# Nanobody mutations against a Microbacterium helix-turn-helix protein

The target is a helix-turn-helix domain protein from Microbacterium.

Target sequence: MAVAQRALSTDGAAAYLDMPPATLAYWRSIGVGPKWFKLGRRVRYDRADLDSYIDVQREASQHGRQL

Starting nanobody, numbered sequentially along the chain: QVQLQESGGGSVQAGGSLRLSCVASGSISNIMSMDWYRQAPGKQRELVAGITSNGRTLYGDFVKGRFTISRDNAKNTVYLQMDSLKPEDTAVYYCAANKMLGRGTYATYWGHGTQVTVSS

Folding the sequences together gives this model.
């Protein structure tokens, strides 16, 4: 129950990441971005997977070089 | 790590055209897509256009055929041709790249943005 209760819709996940919902839909269509799954016909995001995505982005930006 | 540098922004009158460029450098292997976003003051960032490594394109609904995204693989550059510009297109435009890191993980890298101003 905890995973299902904490799963977010595309709109909820977009708000959580501070990203447009259209971006998440686009990312799903091309196979990039945070992990997602279907519950029935509805797309869902586990909050833990969104947090993992954020951690990867944080680490990647720390290794970037500014021009 | 991927560095992105936008250019081509500026001021133009309504109905005019601009061409934005974004050059990717650094560890550019396994970039799955490059995208343009925009953000006007007080508004959320929104997707303008995206292009995948195999050439698939996608546009935001507000574009309505006015903008065209393209890519030059030899130069690791993505372009946004912006025609029939309107004052509501005024925003900072950002380039982004989505890179596959392996094991089902991806990183998104962002440019610094270029200002586009459309006056009536």
């Amino acid at each position: 129950m905890a995973v299902a209760q904490r799963a977010l819709s595309t709109d909820g996940a977009a708000a959580y990441l501070d990203m447009p919902p259209a971006t998440l839909a686009y990312w799903r269509s091309i196979g990039v971005g945070p992990k997602w799954f279907k519950l029935g016909r509805r797309v869902r995001y586990d909050r833990a997977d969104l947090d993992s995505y954020i951690d990867v982005q944080r680490e990647a930006s720390q290794h970037g070089r500014q021009l | 790590q991927v560095q992105l540098q936008e250019s081509g922004g500026g001021s133009v009158q309504a109905g005019g055209s601009l061409r934005l460029s974004c050059v990717a450098s650094g560890s550019i292997s396994n970039i799955m897509s490059m995208d343009w976003y925009r953000q006007a003051p007080g508004k959320q960032r929104e997707l303008v256009a995206g292009i995948t490594s195999n050439g698939r394109t996608l546009y935001g609904d507000f574009v309505k055929g006015r903008f065209t995204i393209s890519r030059d693989n030899a130069k690791n550059t993505v372009y946004l041709q912006m025609d029939s510009l309107k004052p509501e297109d005024t925003a900072v435009y950002y380039c982004a790249a989505n890179k596959m890191l392996g094991r089902g993980t991806y990183a998104t890298y962002w440019g610094h943005g270029t200002q586009v101003t459309v006056s009536s």

Every structure is computed, and each effect reflects a model's assessment of the interface rather than a measurement.

## 1. Mutant D35I

Binder Asp35, in CDR1, hydrogen-bonds to and packs against target Tyr26. With D35I, predicted binding appears diminished, and the starting design remains the incumbent. The mutant has no reliable pose. Isoleucine cannot hydrogen-bond through its side chain, which may explain the loss.

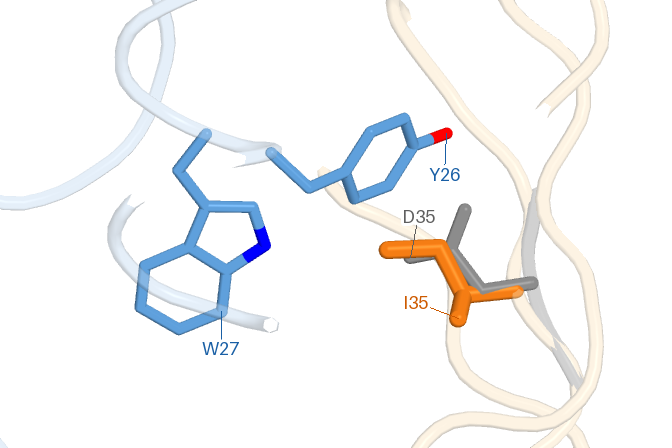
D35I overlaid on the earlier pose near target Tyr26 and Trp27, with the old side chain gray, the new one orange and target residues blue. Each close-up shows one of several predicted models, with close polar atoms joined by dashes; the discussion ignores those that don't recur across predictions.

## 2. Mutant I51T, L101V, A107T

Binder Ile51 (CDR2) grazes target Tyr26. In CDR3, Leu101 brushes target Val56, and Ala107 lies lightly against target Val56, Gln57 and Ala60. The combination weakens predicted binding and is discarded. The complex is not modelled with confidence, and such marginal contacts do not identify a cause.

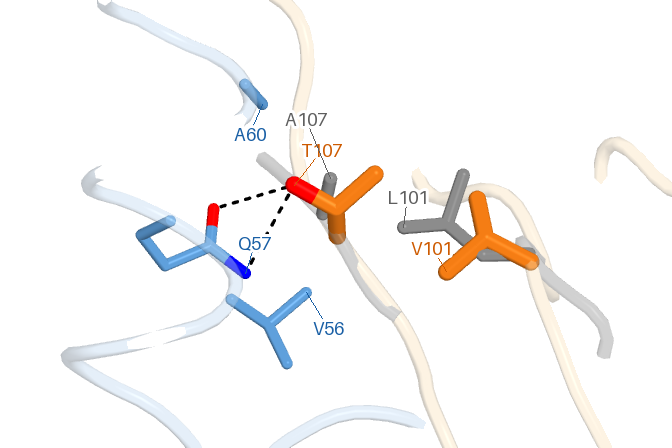
A107T and L101V with target Val56, Gln57 and Ala60.

## 3. Mutant D35V

Valine replaces binder Asp35, the hydrogen-bond partner of target Tyr26. This mutant is predicted to bind more loosely than the incumbent, and its placement is uncertain. A second nonpolar replacement thus fares like the first, suggesting that the site needs a polar group.

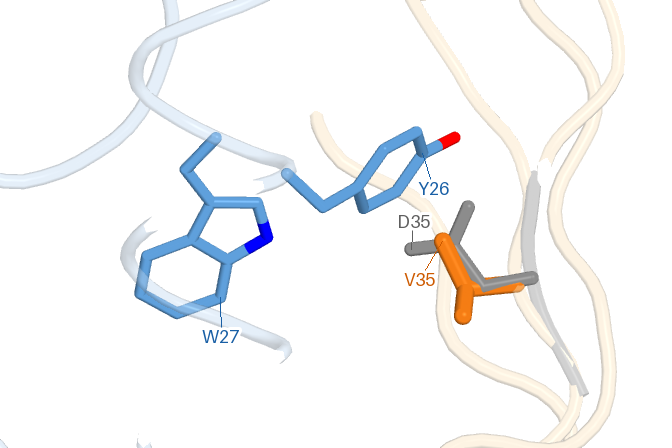
D35V overlaid on the earlier pose near target Tyr26 and Trp27.

## 4. Mutant S33E, M34A, D35S

In CDR1, Ser33 skims target Tyr26 and Ile30, Met34 skims Tyr26, and Asp35 bonds to it. The mutant shows a loss in computed affinity and is dropped. No dependable pose emerges. Serine may be too short to replace the aspartate, although the other mutations could also be responsible.

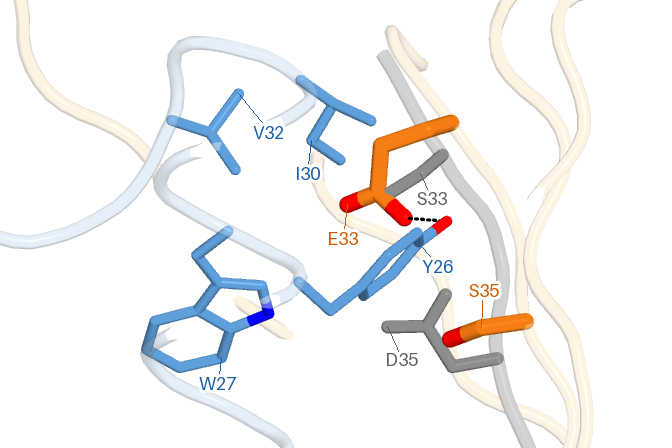
S33E and D35S with target Tyr26, Trp27, Ile30 and Val32.

## 5. Mutant M34D, L101M, Y109H

Binder Met34 and Leu101 make faint contact with target Tyr26 and Val56, respectively, while Tyr109 (CDR3) rests on target Ala60. Predicted binding goes down, so the incumbent stays. The binding mode is unresolved. Position 34 usually faces the nanobody core, where a charge could be disruptive, but its effect is not isolated.

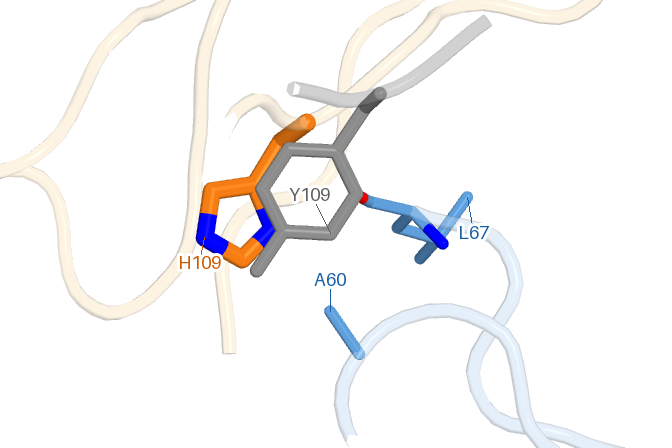
Y109H with target Ala60 and Leu67.

## 6. Mutant N98S

Binder Asn98, in CDR3, packs against target Val32. N98S is predicted to reduce affinity and is not kept. The model cannot place the mutant confidently; the shorter serine may leave the valine less well covered.

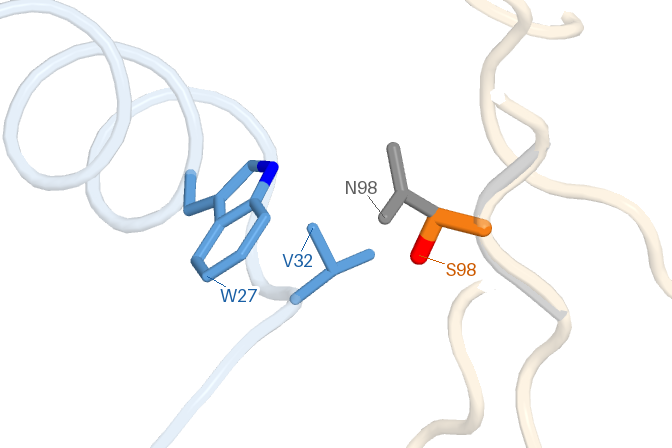
N98S overlaid on the earlier pose near target Trp27 and Val32.

## 7. Mutant T108I

Binder Thr108, in CDR3, hydrogen-bonds to target Tyr53 and, through its backbone, to target Gln57. In the presence of T108I, predicted binding appears greatly enhanced, and the mutant becomes the incumbent. The Gln57 bond persists while the Tyr53 bond disappears. With target Trp27 and Tyr53 nearby, the site probably suits a hydrophobic side chain better than a small polar one.

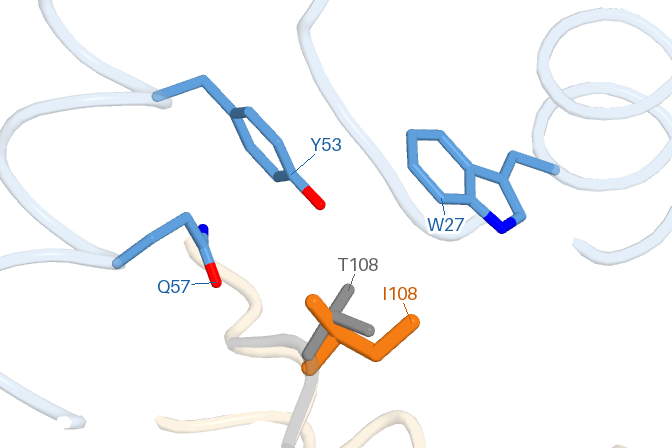
T108I with target Trp27, Tyr53 and Gln57.

## 8. Mutant N98Y

Tyrosine replaces binder Asn98 beside target Val32. N98Y sharply weakens predicted binding and is discarded. No credible pose is found. The ring may crowd the site, and together with the serine result this suggests a narrow size tolerance.

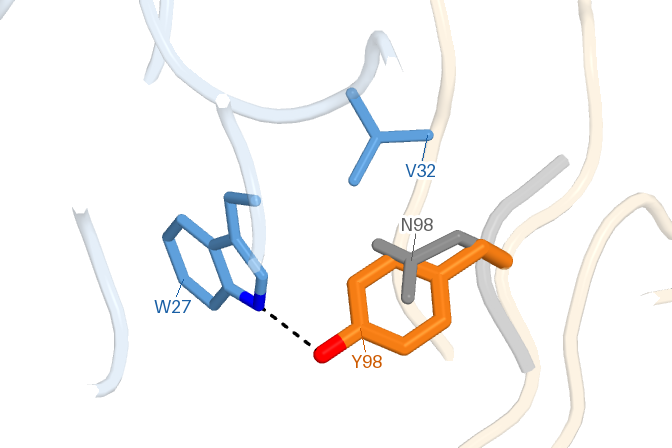
N98Y with target Trp27 and Val32.

## 9. Mutant I108Y

Binder Ile108 holds target Gln57 through a backbone hydrogen bond. The I108Y mutant is predicted to bind more tightly and becomes the incumbent. Tyr108 keeps that bond and packs against target Met19 and Trp27, plausibly burying more nonpolar surface.

Elsewhere, binder Tyr37 exchanges its hydrogen bond to target Trp27 for one to Thr23 and takes over from binder Gln44 in packing against target Pro20. The binder's Ile51 backbone also gains a bond to target Tyr26.

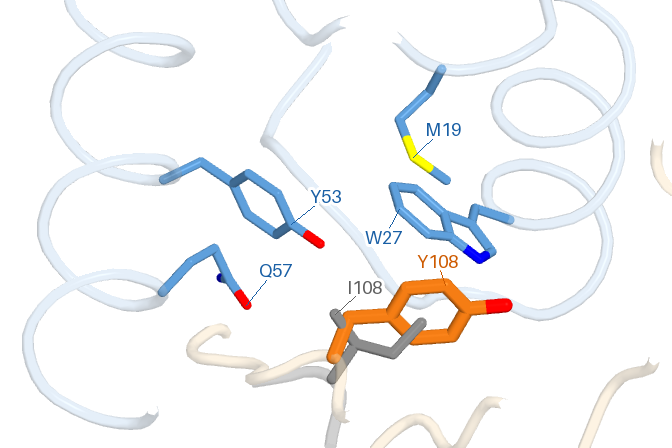
I108Y with target Met19, Trp27, Tyr53 and Gln57.

## 10. Mutant M32W, R56V, T105M

Binder Met32 (CDR1) sits against target Val32, Arg56 (CDR2) hydrogen-bonds to the backbone of target Ser29, and Thr105 (CDR3) contacts target Val56. The mutant shows a large loss in computed affinity and is dropped. Its pose is unreliable. Two enlarged side chains and a removed hydrogen-bond donor offer several possible causes, none separable here.

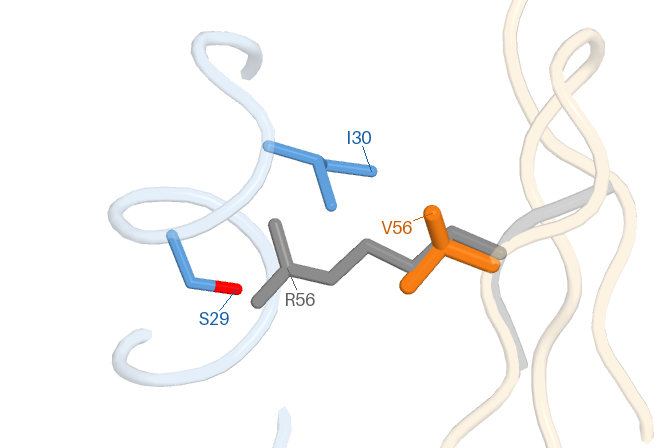
R56V overlaid on the earlier pose near target Ser29 and Ile30.

## 11. Mutant Y106T

Binder Tyr106, in CDR3, hydrogen-bonds to the backbone of target Gly31 and packs against target Val32 and Gly33; its own backbone bonds to target Gln57. Predicted binding falls steeply, and the incumbent stands. Thr106 keeps the Val32 and Gln57 contacts but bonds to the Gly33 backbone instead. Losing the ring and the Gly31 bond seems costly in this background.

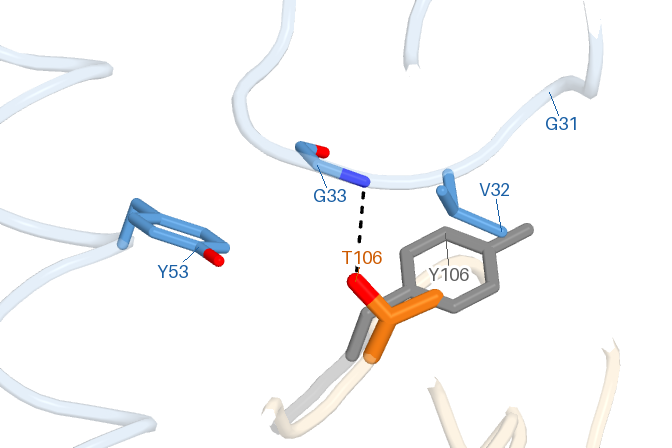
Y106T with target Gly31, Val32, Gly33 and Tyr53.

## 12. Mutant R56H

Binder Arg56 reaches the backbone of target Ser29. R56H is predicted to reduce affinity and is not kept. His56 makes no persistent target contact, perhaps because it is shorter and mostly uncharged.

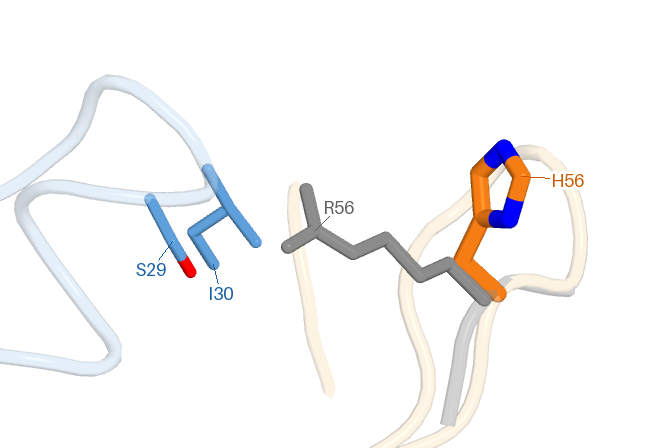
R56H with target Ser29 and Ile30.

## 13. Mutant M100R

Binder Met100, in CDR3, has no stable contact with the target. With M100R, predicted binding appears essentially unaffected, and the incumbent stays. Arg100 is likewise unengaged, which probably explains the tolerance. Binder Gln1 loses its contact with target His63 at no evident cost.

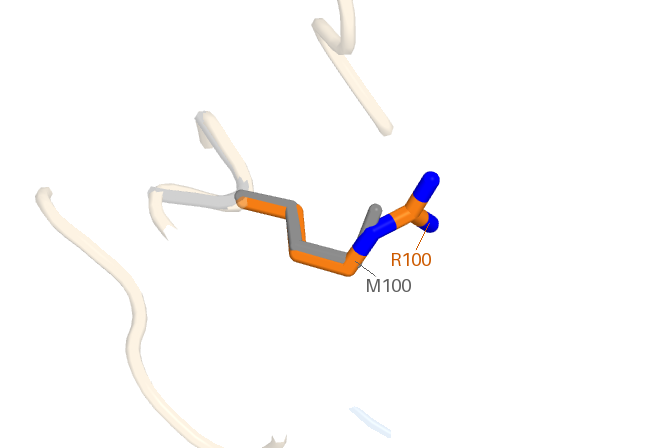
M100R, with no target residue close enough to draw.

## 14. Mutant R56N, Y106R, Y109H

Binder Arg56 bonds to target Ser29, Tyr106 engages the target's Gly31–Gly33 loop and Gln57, and Tyr109 covers target Ala60. The combination greatly weakens predicted binding and is discarded. The model settles on no trustworthy pose. Removing both tyrosines may cost packing, but the individual contributions are unknown.

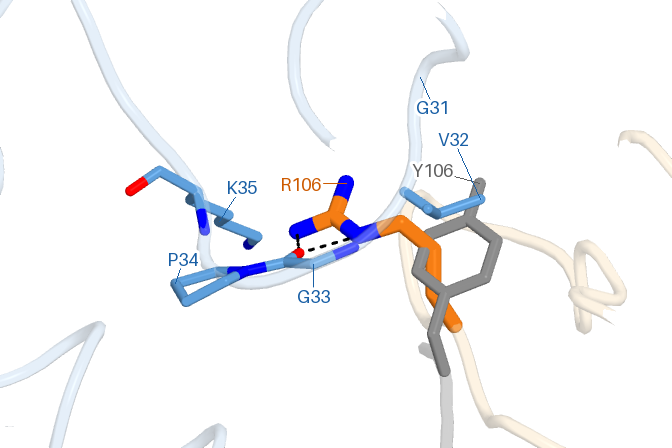
Y106R with target Gly31, Val32, Gly33, Pro34 and Lys35.

## 15. Mutant R56K

Lysine replaces binder Arg56, the partner of the target Ser29 backbone. The mutant is predicted to bind about as well as the incumbent, which is retained. Lys56 has no lasting target contact, and packing of binder Gln1 on target His63 and binder Tyr37 on target Met19 also lapses. Since both lysine and histidine lose the Ser29 bond, length or positive charge may matter more than the bond itself.

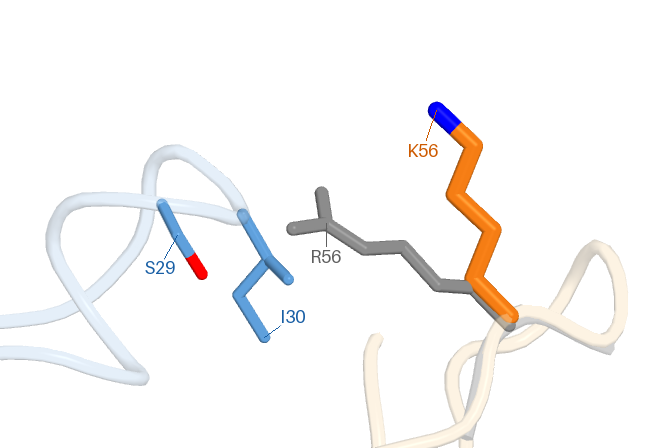
R56K with target Ser29 and Ile30.

## 16. Mutant M100R, G104Q, Y108I

In CDR3, Met100 and Gly104 make no sustained target contact, while Tyr108 packs against target Met19 and Trp27 and bonds to Gln57. The mutant shows a gain in computed affinity and becomes the incumbent, with all three mutations. Arg100 remains unengaged, Gln104 packs against target Lys35, and Ile108 keeps the Trp27 and Gln57 contacts.

Binder Tyr37 leaves target Met19, Pro20 and Thr23 to bond with Trp27, while binder Gln44 bonds to target Asp18 and packs against Pro20. M100R alone was neutral and isoleucine earlier trailed tyrosine, making Gln104 a plausible contributor, but it is never tested alone.

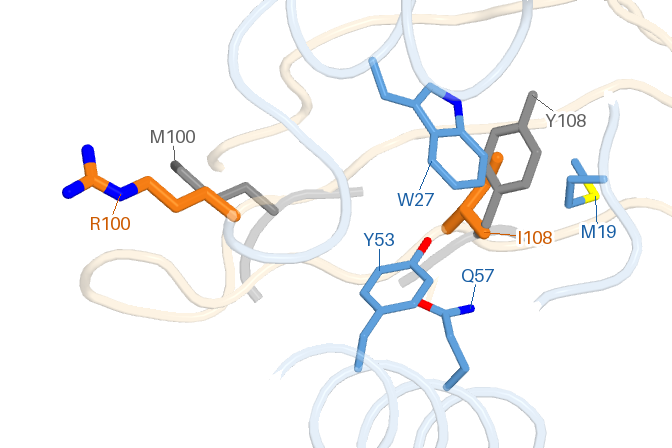
Y108I and M100R with target Met19, Trp27, Tyr53 and Gln57.

## 17. Mutant Y106T

In the current incumbent, binder Tyr106 bonds to the target Gly31 backbone and packs against target Val32. Predicted binding stays about level, and the tyrosine is retained. Thr106 again contacts Val32 and bonds to the Gly33 backbone, but now binder Arg100 bonds to the Gly31 backbone. This substitute bond may explain why a mutation so costly in mutant 11 is tolerated here.

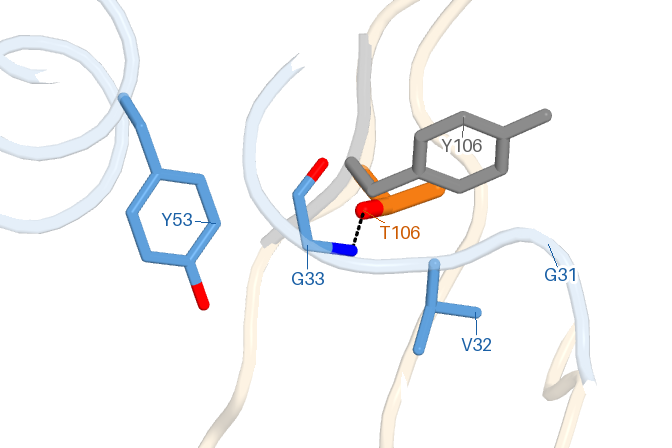
Y106T with target Gly31, Val32, Gly33 and Tyr53.

## 18. Mutant Y106W

Tryptophan replaces binder Tyr106, which contacts target Gly31 and Val32. Y106W is predicted to reduce affinity and is not kept. Trp106 packs against both residues and forms a backbone bond to target Gln57, but the Gly31 hydrogen bond is lost. Extra bulk apparently cannot make up for it.

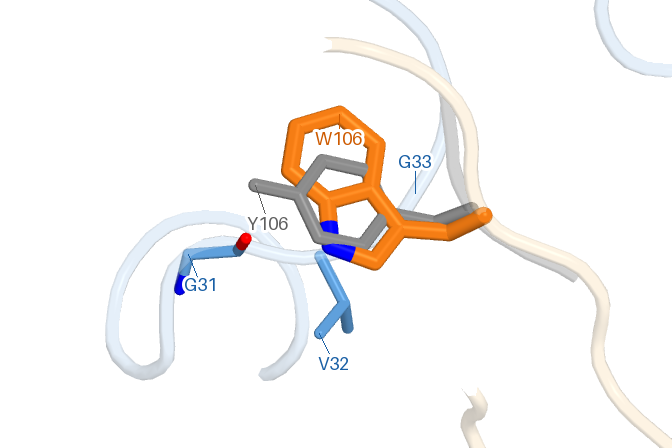
Y106W with target Gly31, Val32 and Gly33.

## Best design and target preferences

Mutant 16 is the best overall. It differs from the start by M100R, G104Q and T108I, has a confidently modelled interface, and is predicted to bind far better.

Its sequence: QVQLQESGGGSVQAGGSLRLSCVASGSISNIMSMDWYRQAPGKQRELVAGITSNGRTLYGDFVKGRFTISRDNAKNTVYLQMDSLKPEDTAVYYCAANKRLGRQTYAIYWGHGTQVTVSS

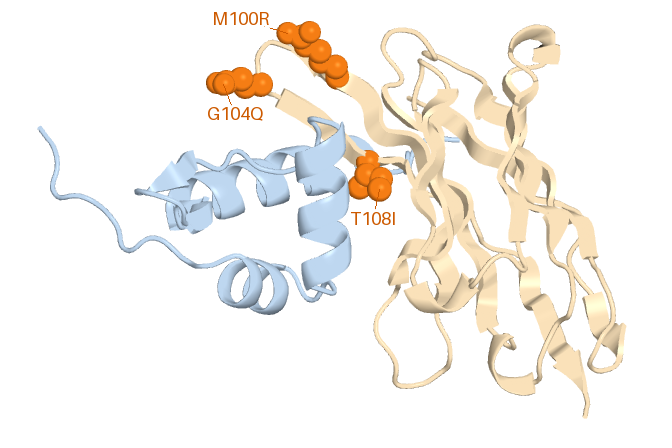
The whole final complex, with the target pale blue, the binder pale orange and side chains that differ from the start as orange spheres.

The predictions favor isoleucine or tyrosine over threonine at binder position 108, beside target Trp27, with the backbone bonded to target Gln57. They also favor a hydrogen bond to the target Gly31 backbone, supplied by binder Tyr106 or, apparently, by Arg100 when position 106 is threonine. Aspartate is preferred at binder position 35 against target Tyr26, asparagine at 98 against target Val32, and arginine or lysine at 56. Binder Gln104 near target Lys35 is supported only in combination.

Binder Leu47 and Leu58 on target Tyr26, Thr52 on Ile30, Met32 on Val32, Thr105 on Val56 and Tyr109 on Ala60 add packing, and framework Tyr37 and Gln44 add hydrogen bonds, though none is tested individually. The predictions argue against nonpolar residues at binder position 35, shrinking or enlarging residue 98, histidine at 56, and replacing Tyr106 without another partner for target Gly31.